Interviewer: The site on FliS, a flagellar secretion chaperone from Litorivicinus lipolyticus, is mostly helical and mixes greasy side chains with polar and charged ones. A binder has to cover the former without stranding the latter. Ours is a 63-residue minibinder.

Target: MTQTNDSGVAHVTGTLAAKAYSNVNVSSQSGASKSRLILMLLDGALARMGAGEAAIQRKDFEAKATNLTRAMDITLALKASLDMESGGKLARNLKNVYDFVERTLLLVIARNDLEKLAQCRLHLNTIREGWVTVVDSELNPG

Starting binder: MKDIFKAFEAFFEHIARLEDSIEKYKEEGDEEAVEEYEEILEAYKGIFEELLEYLEKKLEKEE

Co-folded model of the target and the binder:
Amino acid sequence: MTQTNDSGVAHVTGTLAAKAYSNVNVSSQSGASKSRLILMLLDGALARMGAGEAAIQRKDFEAKATNLTRAMDITLALKASLDMESGGKLARNLKNVYDFVERTLLLVIARNDLEKLAQCRLHLNTIREGWVTVVDSELNPG
Amino acid sequence: MKDIFKAFEAFFEHIARLEDSIEKYKEEGDEEAVEEYEEILEAYKGIFEELLEYLEKKLEKEE
């Protein structure tokens, strides 16, 4: 696959988010804006998974479907934002994790499997924590 | 430094949990789950390595 670095937006090479998620469309050309959007999406997905877990526990299956479908939509948005052509191994590894979360959420919806839902939350939270570390280093080194 | 420790602690804990899950699936004879979880484990190790390399290069501050 031929790489391209003319995405129609000024190339921002100073942040990891700009490289891994170059398909995020924001009005700012700063990588910091892309980094914050990625964190907001991760937090949103995690919040929806938490609401879905609570819904399963109280047997509110309509709320489960609503919240877990929204979590899946957010995970799809994170995956769609990846630059598979120029994002390298990081983008590929992130895609593999997001694919796993999507497959596993379908099983949670079908089976109300709280252990698998906890695994999905752990996956996204682990990525989130790593991403926070990177963002902090880009904005406030040392 | 605190944020780095917290983030990597989460990675270490998650990797250990994945390794435990893989061992459980091996004992249960669930070969599909073993293969799937081993693939995810490798993805996480790769993500961790990429994040560390990025942070190390940034801290070196070569001109």

Designer: Every structure and outcome here is a computer prediction, not a measurement. The starting binder, our first running best, has no reliable placement on FliS.

Interviewer: What do the binder substitutions F11Q and I40W do?

Designer: Predicted binding is weaker. Helix 1 trades an aromatic ring for a polar amide, and helix 2 gains a bulky indole. Neither version docks convincingly, so contacts can't explain the drop, and the start remains the running best.

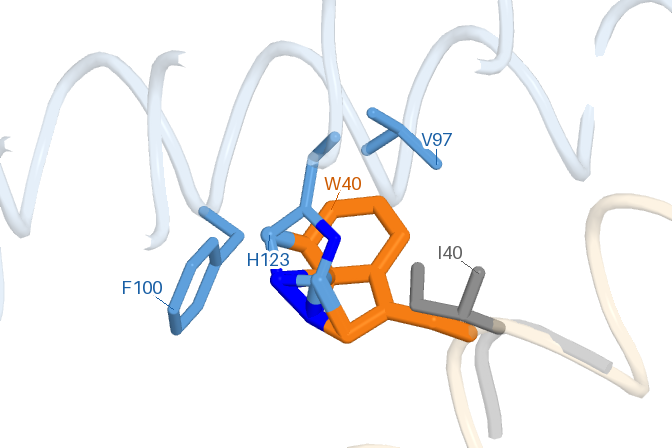
I40W near the target's Val97, Phe100 and His123, with the old binder laid onto the new pose, the old side chain gray, the new one orange and target residues blue. These views use one predicted model apiece and draw its polar contacts as dashes; some don't hold up in repeat predictions, and the text doesn't count them.

Interviewer: And L51M with E62N, both in helix 2?

Designer: Predicted affinity increases, and both carry forward. The binder now has a credible placement, with Met51 against the target's Gly130, Trp131 and Val134, while Asn62 finds no lasting partner. Flexible methionine may fit the space beside a glycine well, though the trial doesn't separate the two substitutions.

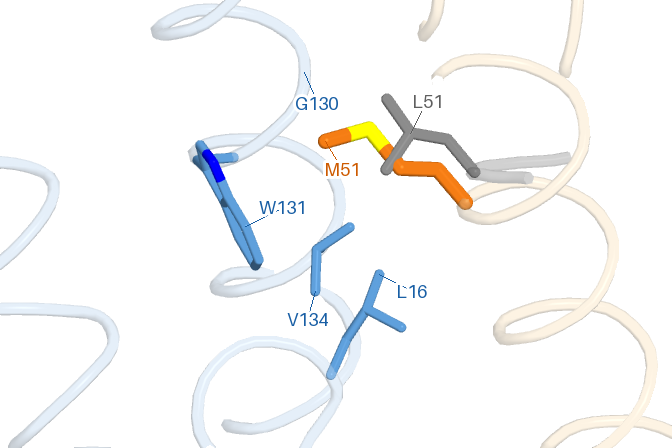
L51M with the target's Leu16, Gly130, Trp131 and Val134.

Interviewer: How about F12H and A43T?

Designer: Predicted binding is much weaker, and the placement becomes unreliable. In the running best, Ala43 rests against the target's Asn93, where branched threonine might crowd. Phe12 has no steady contact with FliS, but could support the binder's own fold. Either substitution may be responsible.

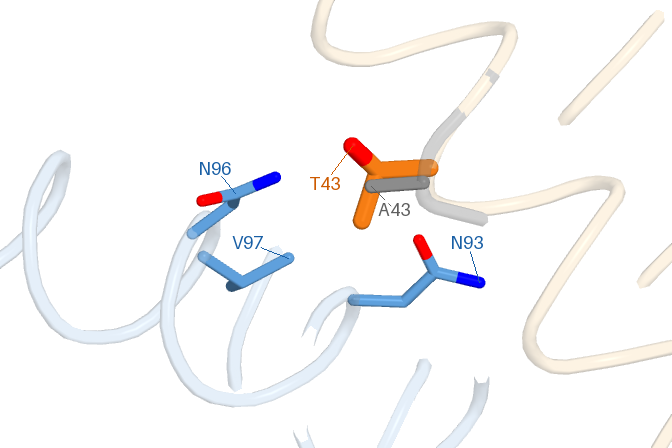
A43T with the target's Asn93, Asn96 and Val97.

Interviewer: What does L55V do alone?

Designer: It brings a large increase in predicted affinity and joins the running best. Leucine only grazes the target's Thr133, Val134 and Ser137, whereas valine nestles against them. My inference is that the shorter hydrophobic side chain lets helix 2 sit closer.

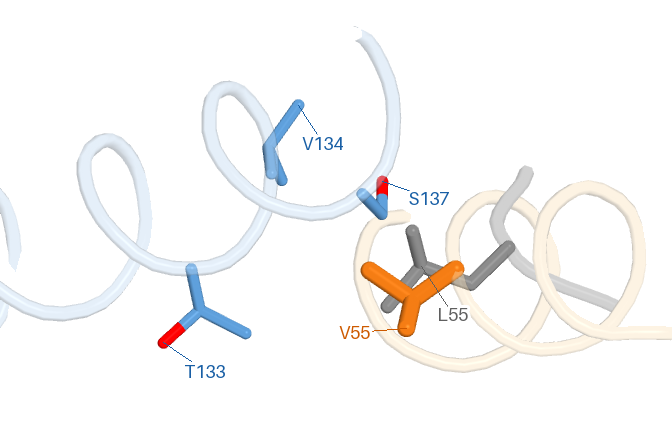
L55V with the target's Thr133, Val134 and Ser137.

Interviewer: Next, R17F with A43H?

Designer: Predicted affinity decreases, so neither stays. Phe17 meets the target's Leu122, as arginine does. His43 adds a hydrogen bond to the target's Asn93 and reaches Asn96. But although the binder's Ile40 gains Val97, its Tyr37, Ile47 and Lys58 lose contact with Phe100, Ile127 and Ser137, respectively. Perhaps the larger ring at 43 shifts the helix.

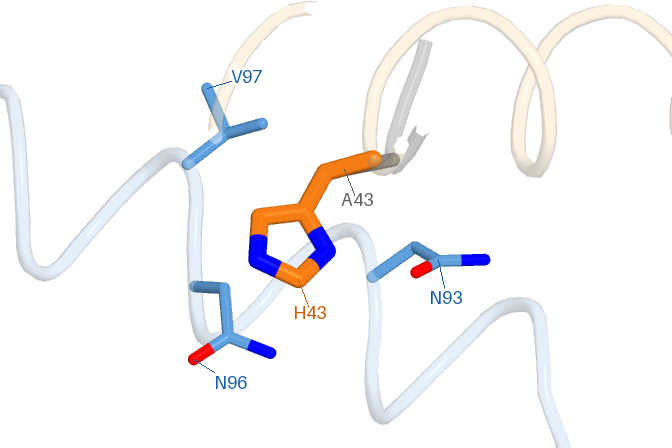
A43H with the target's Asn93, Asn96 and Val97.

Interviewer: And A10Y with A43Q?

Designer: Predicted binding is far weaker, with no trustworthy placement. In the running best, these alanines lie against the target's Glu129 and Asn93, respectively. Both replacements are much larger, so crowding is plausible at either spot.

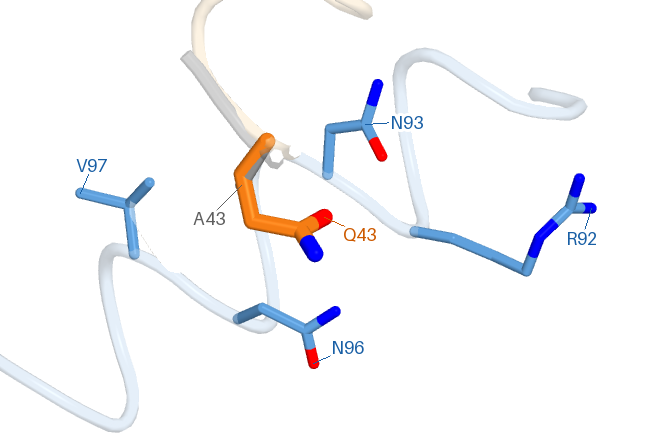
A43Q with the target's Arg92, Asn93, Asn96 and Val97.

Interviewer: What about A43S with Y44F?

Designer: Predicted binding is much stronger, making this the running best. Ser43 keeps the contact with the target's Asn93 and adds a hydrogen bond to Asn96. Phe44 retains tyrosine's contacts with the target's Val97, His123, Thr126 and Ile127, but gives up its hydrogen bonds to His123. The binder's Ile47 also loses Ile127.

Interviewer: Why might that trade work?

Designer: Burying a hydroxyl means stripping away its water, which hydrogen bonds don't always repay, so a plain ring may suit this partly greasy pocket. Serine, meanwhile, adds polarity with little bulk. The credit can't be divided between them.

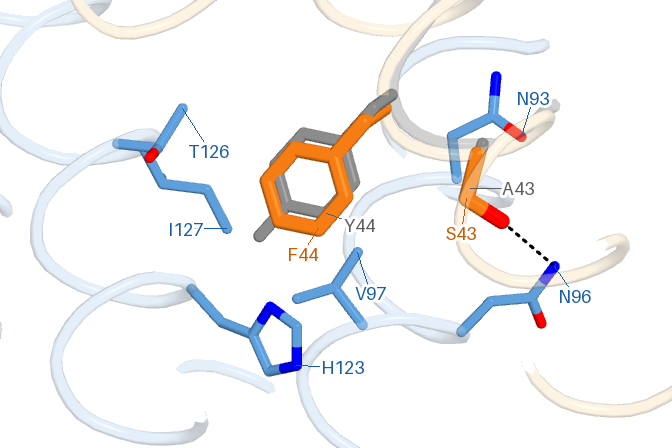
Y44F and A43S with the target's Asn93, Asn96, Val97, His123, Thr126 and Ile127.

Interviewer: Now A7K and S21K, in helix 1?

Designer: Predicted affinity is essentially unchanged, and neither is kept. Lys7 preserves alanine's backbone hydrogen bond to the target's Thr133, leans on that residue and forms a salt bridge with Asp136. Lys21, unlike serine, reaches the target's Glu115 and Gln119, pairing with the acid. Such salt bridges may gain little when water competes for the charges.

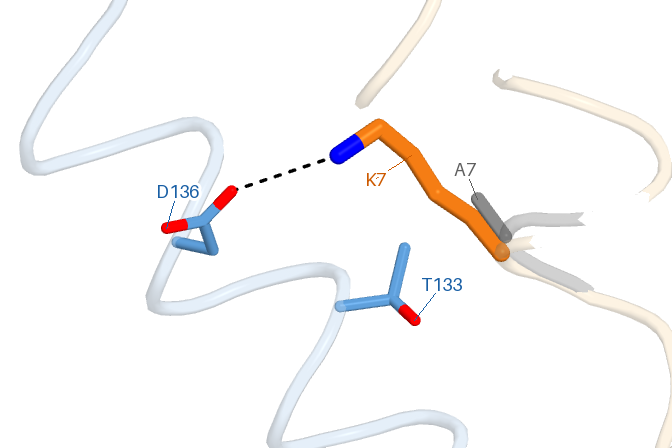
A7K with the target's Thr133 and Asp136.

Interviewer: And A7K with K58L?

Designer: Predicted binding stays about level. Lys7 again lies against the target's Thr133, without the salt bridge. Leu58 keeps the target's Ser137 and adds Glu138, but the backbone hydrogen bond to Gly142 disappears. The binder's Asn62 gains Pro141 while its Val55 loses Thr133, so the exchanges may cancel.

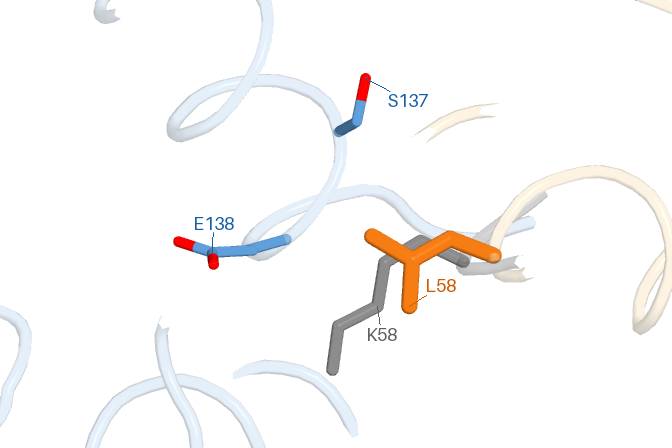
K58L with the target's Ser137 and Glu138.

Interviewer: What follows from K57A and L59I?

Designer: There is no appreciable change in predicted affinity. Position 57 has no lasting partner either way. Leu59 only brushes the target's Asn140 and Gly142, and isoleucine loses even that, while the binder's Asn62 picks up Pro141. Both positions look peripheral.

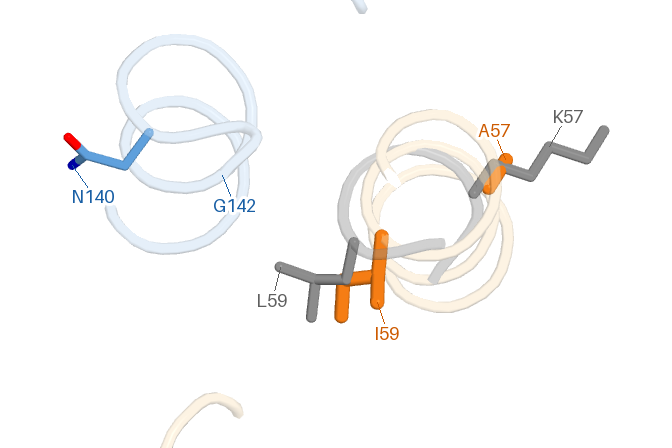
L59I and K57A with the target's Asn140 and Gly142.

Interviewer: And L59I with S43D?

Designer: Predicted binding is weaker, so Ser43 stays. Asp43 still touches the target's Asn93 and hydrogen-bonds to Asn96, now pressing against it too, while Ile59 skims Pro141. The binder's Ile40 and Asn62 gain Val97 and Pro141, but its Lys58 loses Ser137. Since L59I is tolerated in the previous trial, I suspect aspartate, whose charge is costly to bury beside neutral amides.

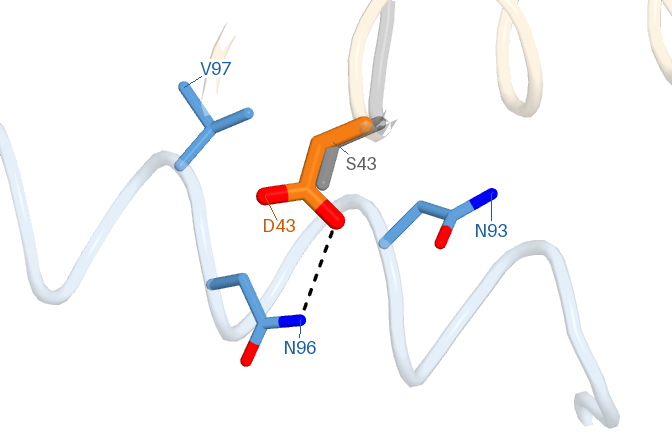
S43D with the target's Asn93, Asn96 and Val97.

Interviewer: How do E36L and K58I fare?

Designer: Predicted affinity holds about steady. Leu36 keeps glutamate's contact with the target's Phe100 but can't form its salt bridge with Arg103. Ile58 meets the target's Ser137, Glu138 and Pro141, losing the backbone bond to Gly142. Again the binder's Asn62 gains Pro141 and its Val55 loses Thr133. Greasy contact may offset the lost polar bonds.

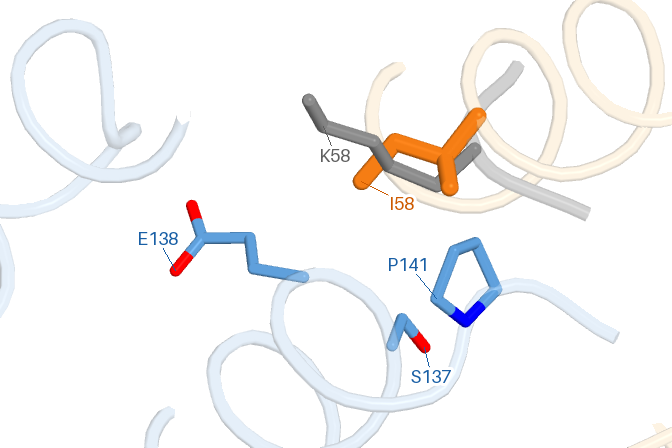
K58I with the target's Ser137, Glu138 and Pro141.

Interviewer: What about K61A by itself?

Designer: Predicted binding is much the same. Lysine's faint contact with the target's Gly142 goes. The binder's Val55 and Lys58 lose Thr133 and Ser137, and its Asn62 gains Pro141. This end of the interface seems to rearrange at little cost.

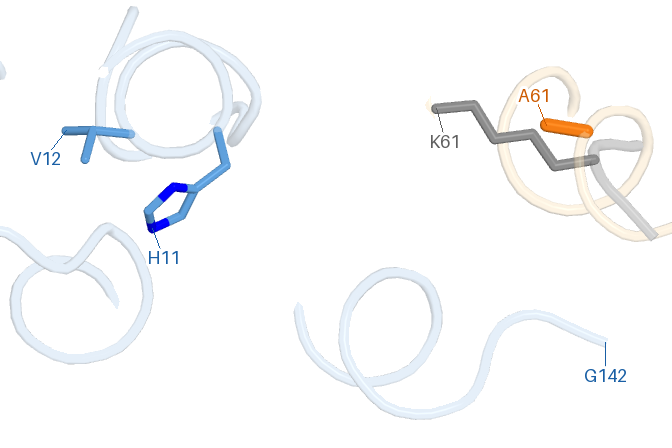
K61A with the target's His11, Val12 and Gly142.

Interviewer: And Y37N with I40L?

Designer: Predicted affinity hardly moves. Asn37 loses tyrosine's contact with the target's Phe100 and its hydrogen bond to Gln119. Leu40 covers Phe100 as isoleucine does, and the binder's Asn62 reaches Pro141. Tyr37 appears dispensable, at least with leucine at 40.

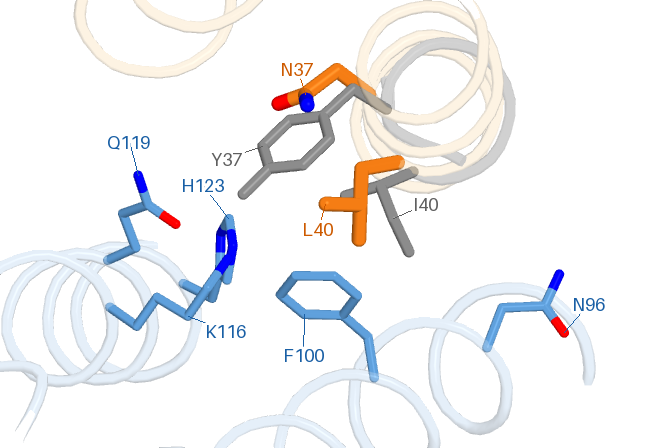
I40L and Y37N with the target's Asn96, Phe100, Lys116, Gln119 and His123.

Interviewer: What does F11L do?

Designer: Predicted affinity decreases sharply, and the binder no longer docks reliably. Phe11 lies across the target's Thr126 and Gly130. Glycine leaves an open patch that a flat ring can cover, and leucine, though hydrophobic, probably can't fill it. As the only substitution, it accounts for the loss.

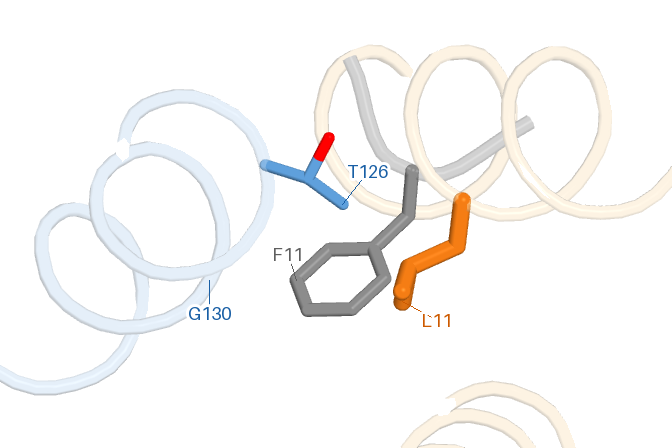
F11L with the target's Thr126 and Gly130.

Interviewer: How about E36F with N62S?

Designer: Predicted binding is far weaker. Phe36 scarcely reaches the target's Phe100 and lacks the salt bridge to Arg103, while Ser62 loses asparagine's contact with Gly142. The E36L variant lacks that bridge too without suffering, so a poorly fitting ring or the change at 62 seems the likelier cause.

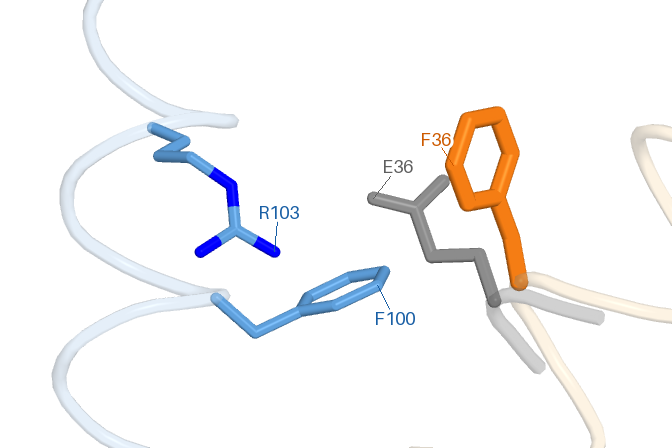
E36F with the target's Phe100 and Arg103.

Interviewer: And I40H with F44P?

Designer: Predicted affinity decreases steeply, leaving no credible placement. Histidine puts a polar ring where Ile40 meets the target's Phe100. Proline removes the ring lodged among the target's Val97, His123, Thr126 and Ile127, and tends to break helices. Either could be damaging.

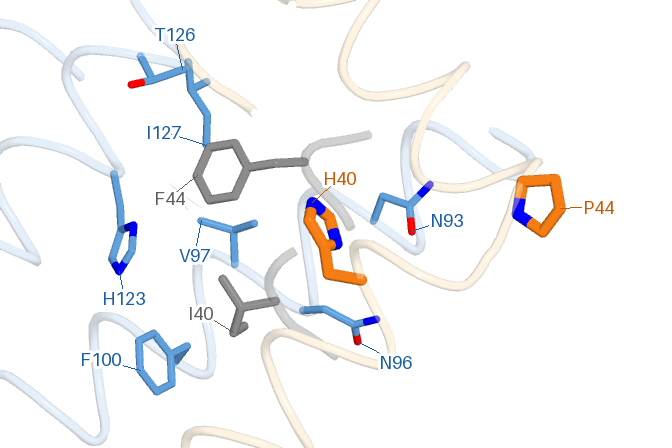
F44P and I40H, with the variant laid onto the earlier design's pose, beside the target's Asn93, Asn96, Val97, Phe100, His123, Thr126 and Ile127.

Interviewer: What about A7K with K61A?

Designer: Predicted binding is about unchanged, so the running best stands. Lys7 keeps the backbone bond to the target's Thr133 and adds side-chain contact there. Ala61 drops the faint touch on Gly142, and the binder's Asn62 gains Pro141. These look like minor adjustments at the rim.

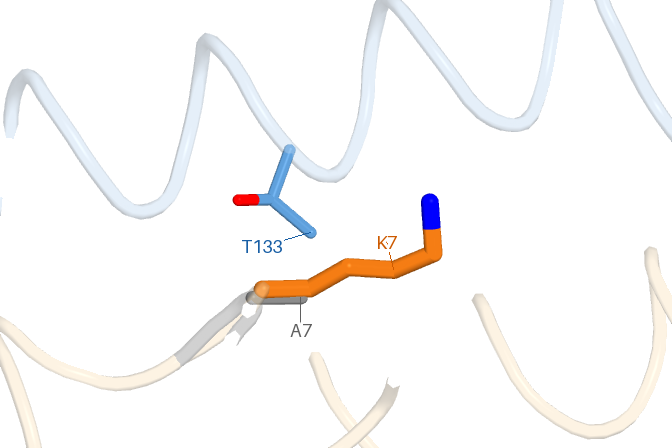
A7K with the target's Thr133.

Interviewer: Which design is best overall?

Designer: The one carrying A43S, Y44F, L51M, L55V and E62N. Its modelled interface is confident, and its predicted binding is much stronger than the start's.

Final binder: MKDIFKAFEAFFEHIARLEDSIEKYKEEGDEEAVEEYEEILESFKGIFEEMLEYVEKKLEKNE

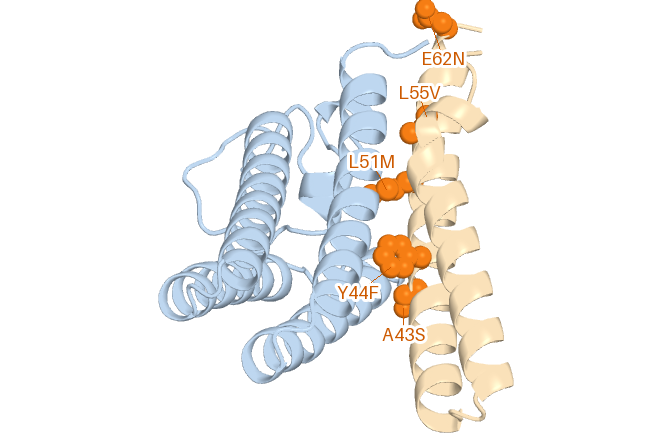
The whole final complex, with the target pale blue, the binder pale orange and side chains that differ from the start as orange spheres.

Interviewer: So what does this target want from a binder?

Designer: The predictions favor closely fitted hydrophobic side chains along the target helix running from His123 to Ser137. The clearest evidence supports the binder's Phe11, over Thr126 and Gly130, and its compact Val55, beside Thr133, Val134 and Ser137. Phe44 in the Val97 and Ile127 pocket and Met51 against Trp131 are favored too, though each arrives with another substitution. The binder's His14 and Tyr54 hydrogen-bond to the target's His123 and Glu138, and its Ile47 covers Leu90 and Leu94, but none is varied.

Facing the target's Asn93 and Asn96, the predictions favor a small, uncharged residue at binder position 43, with serine in the best design. Position 40 accepts isoleucine or leucine against the target's Phe100. They argue against shrinking Phe11 and, from paired substitutions, against bulk or negative charge at 43, phenylalanine at 36 and proline at 44. Extra salt bridges from positions 7 and 21, and the substitutions tried from 57 to 61, offer no clear predicted gain.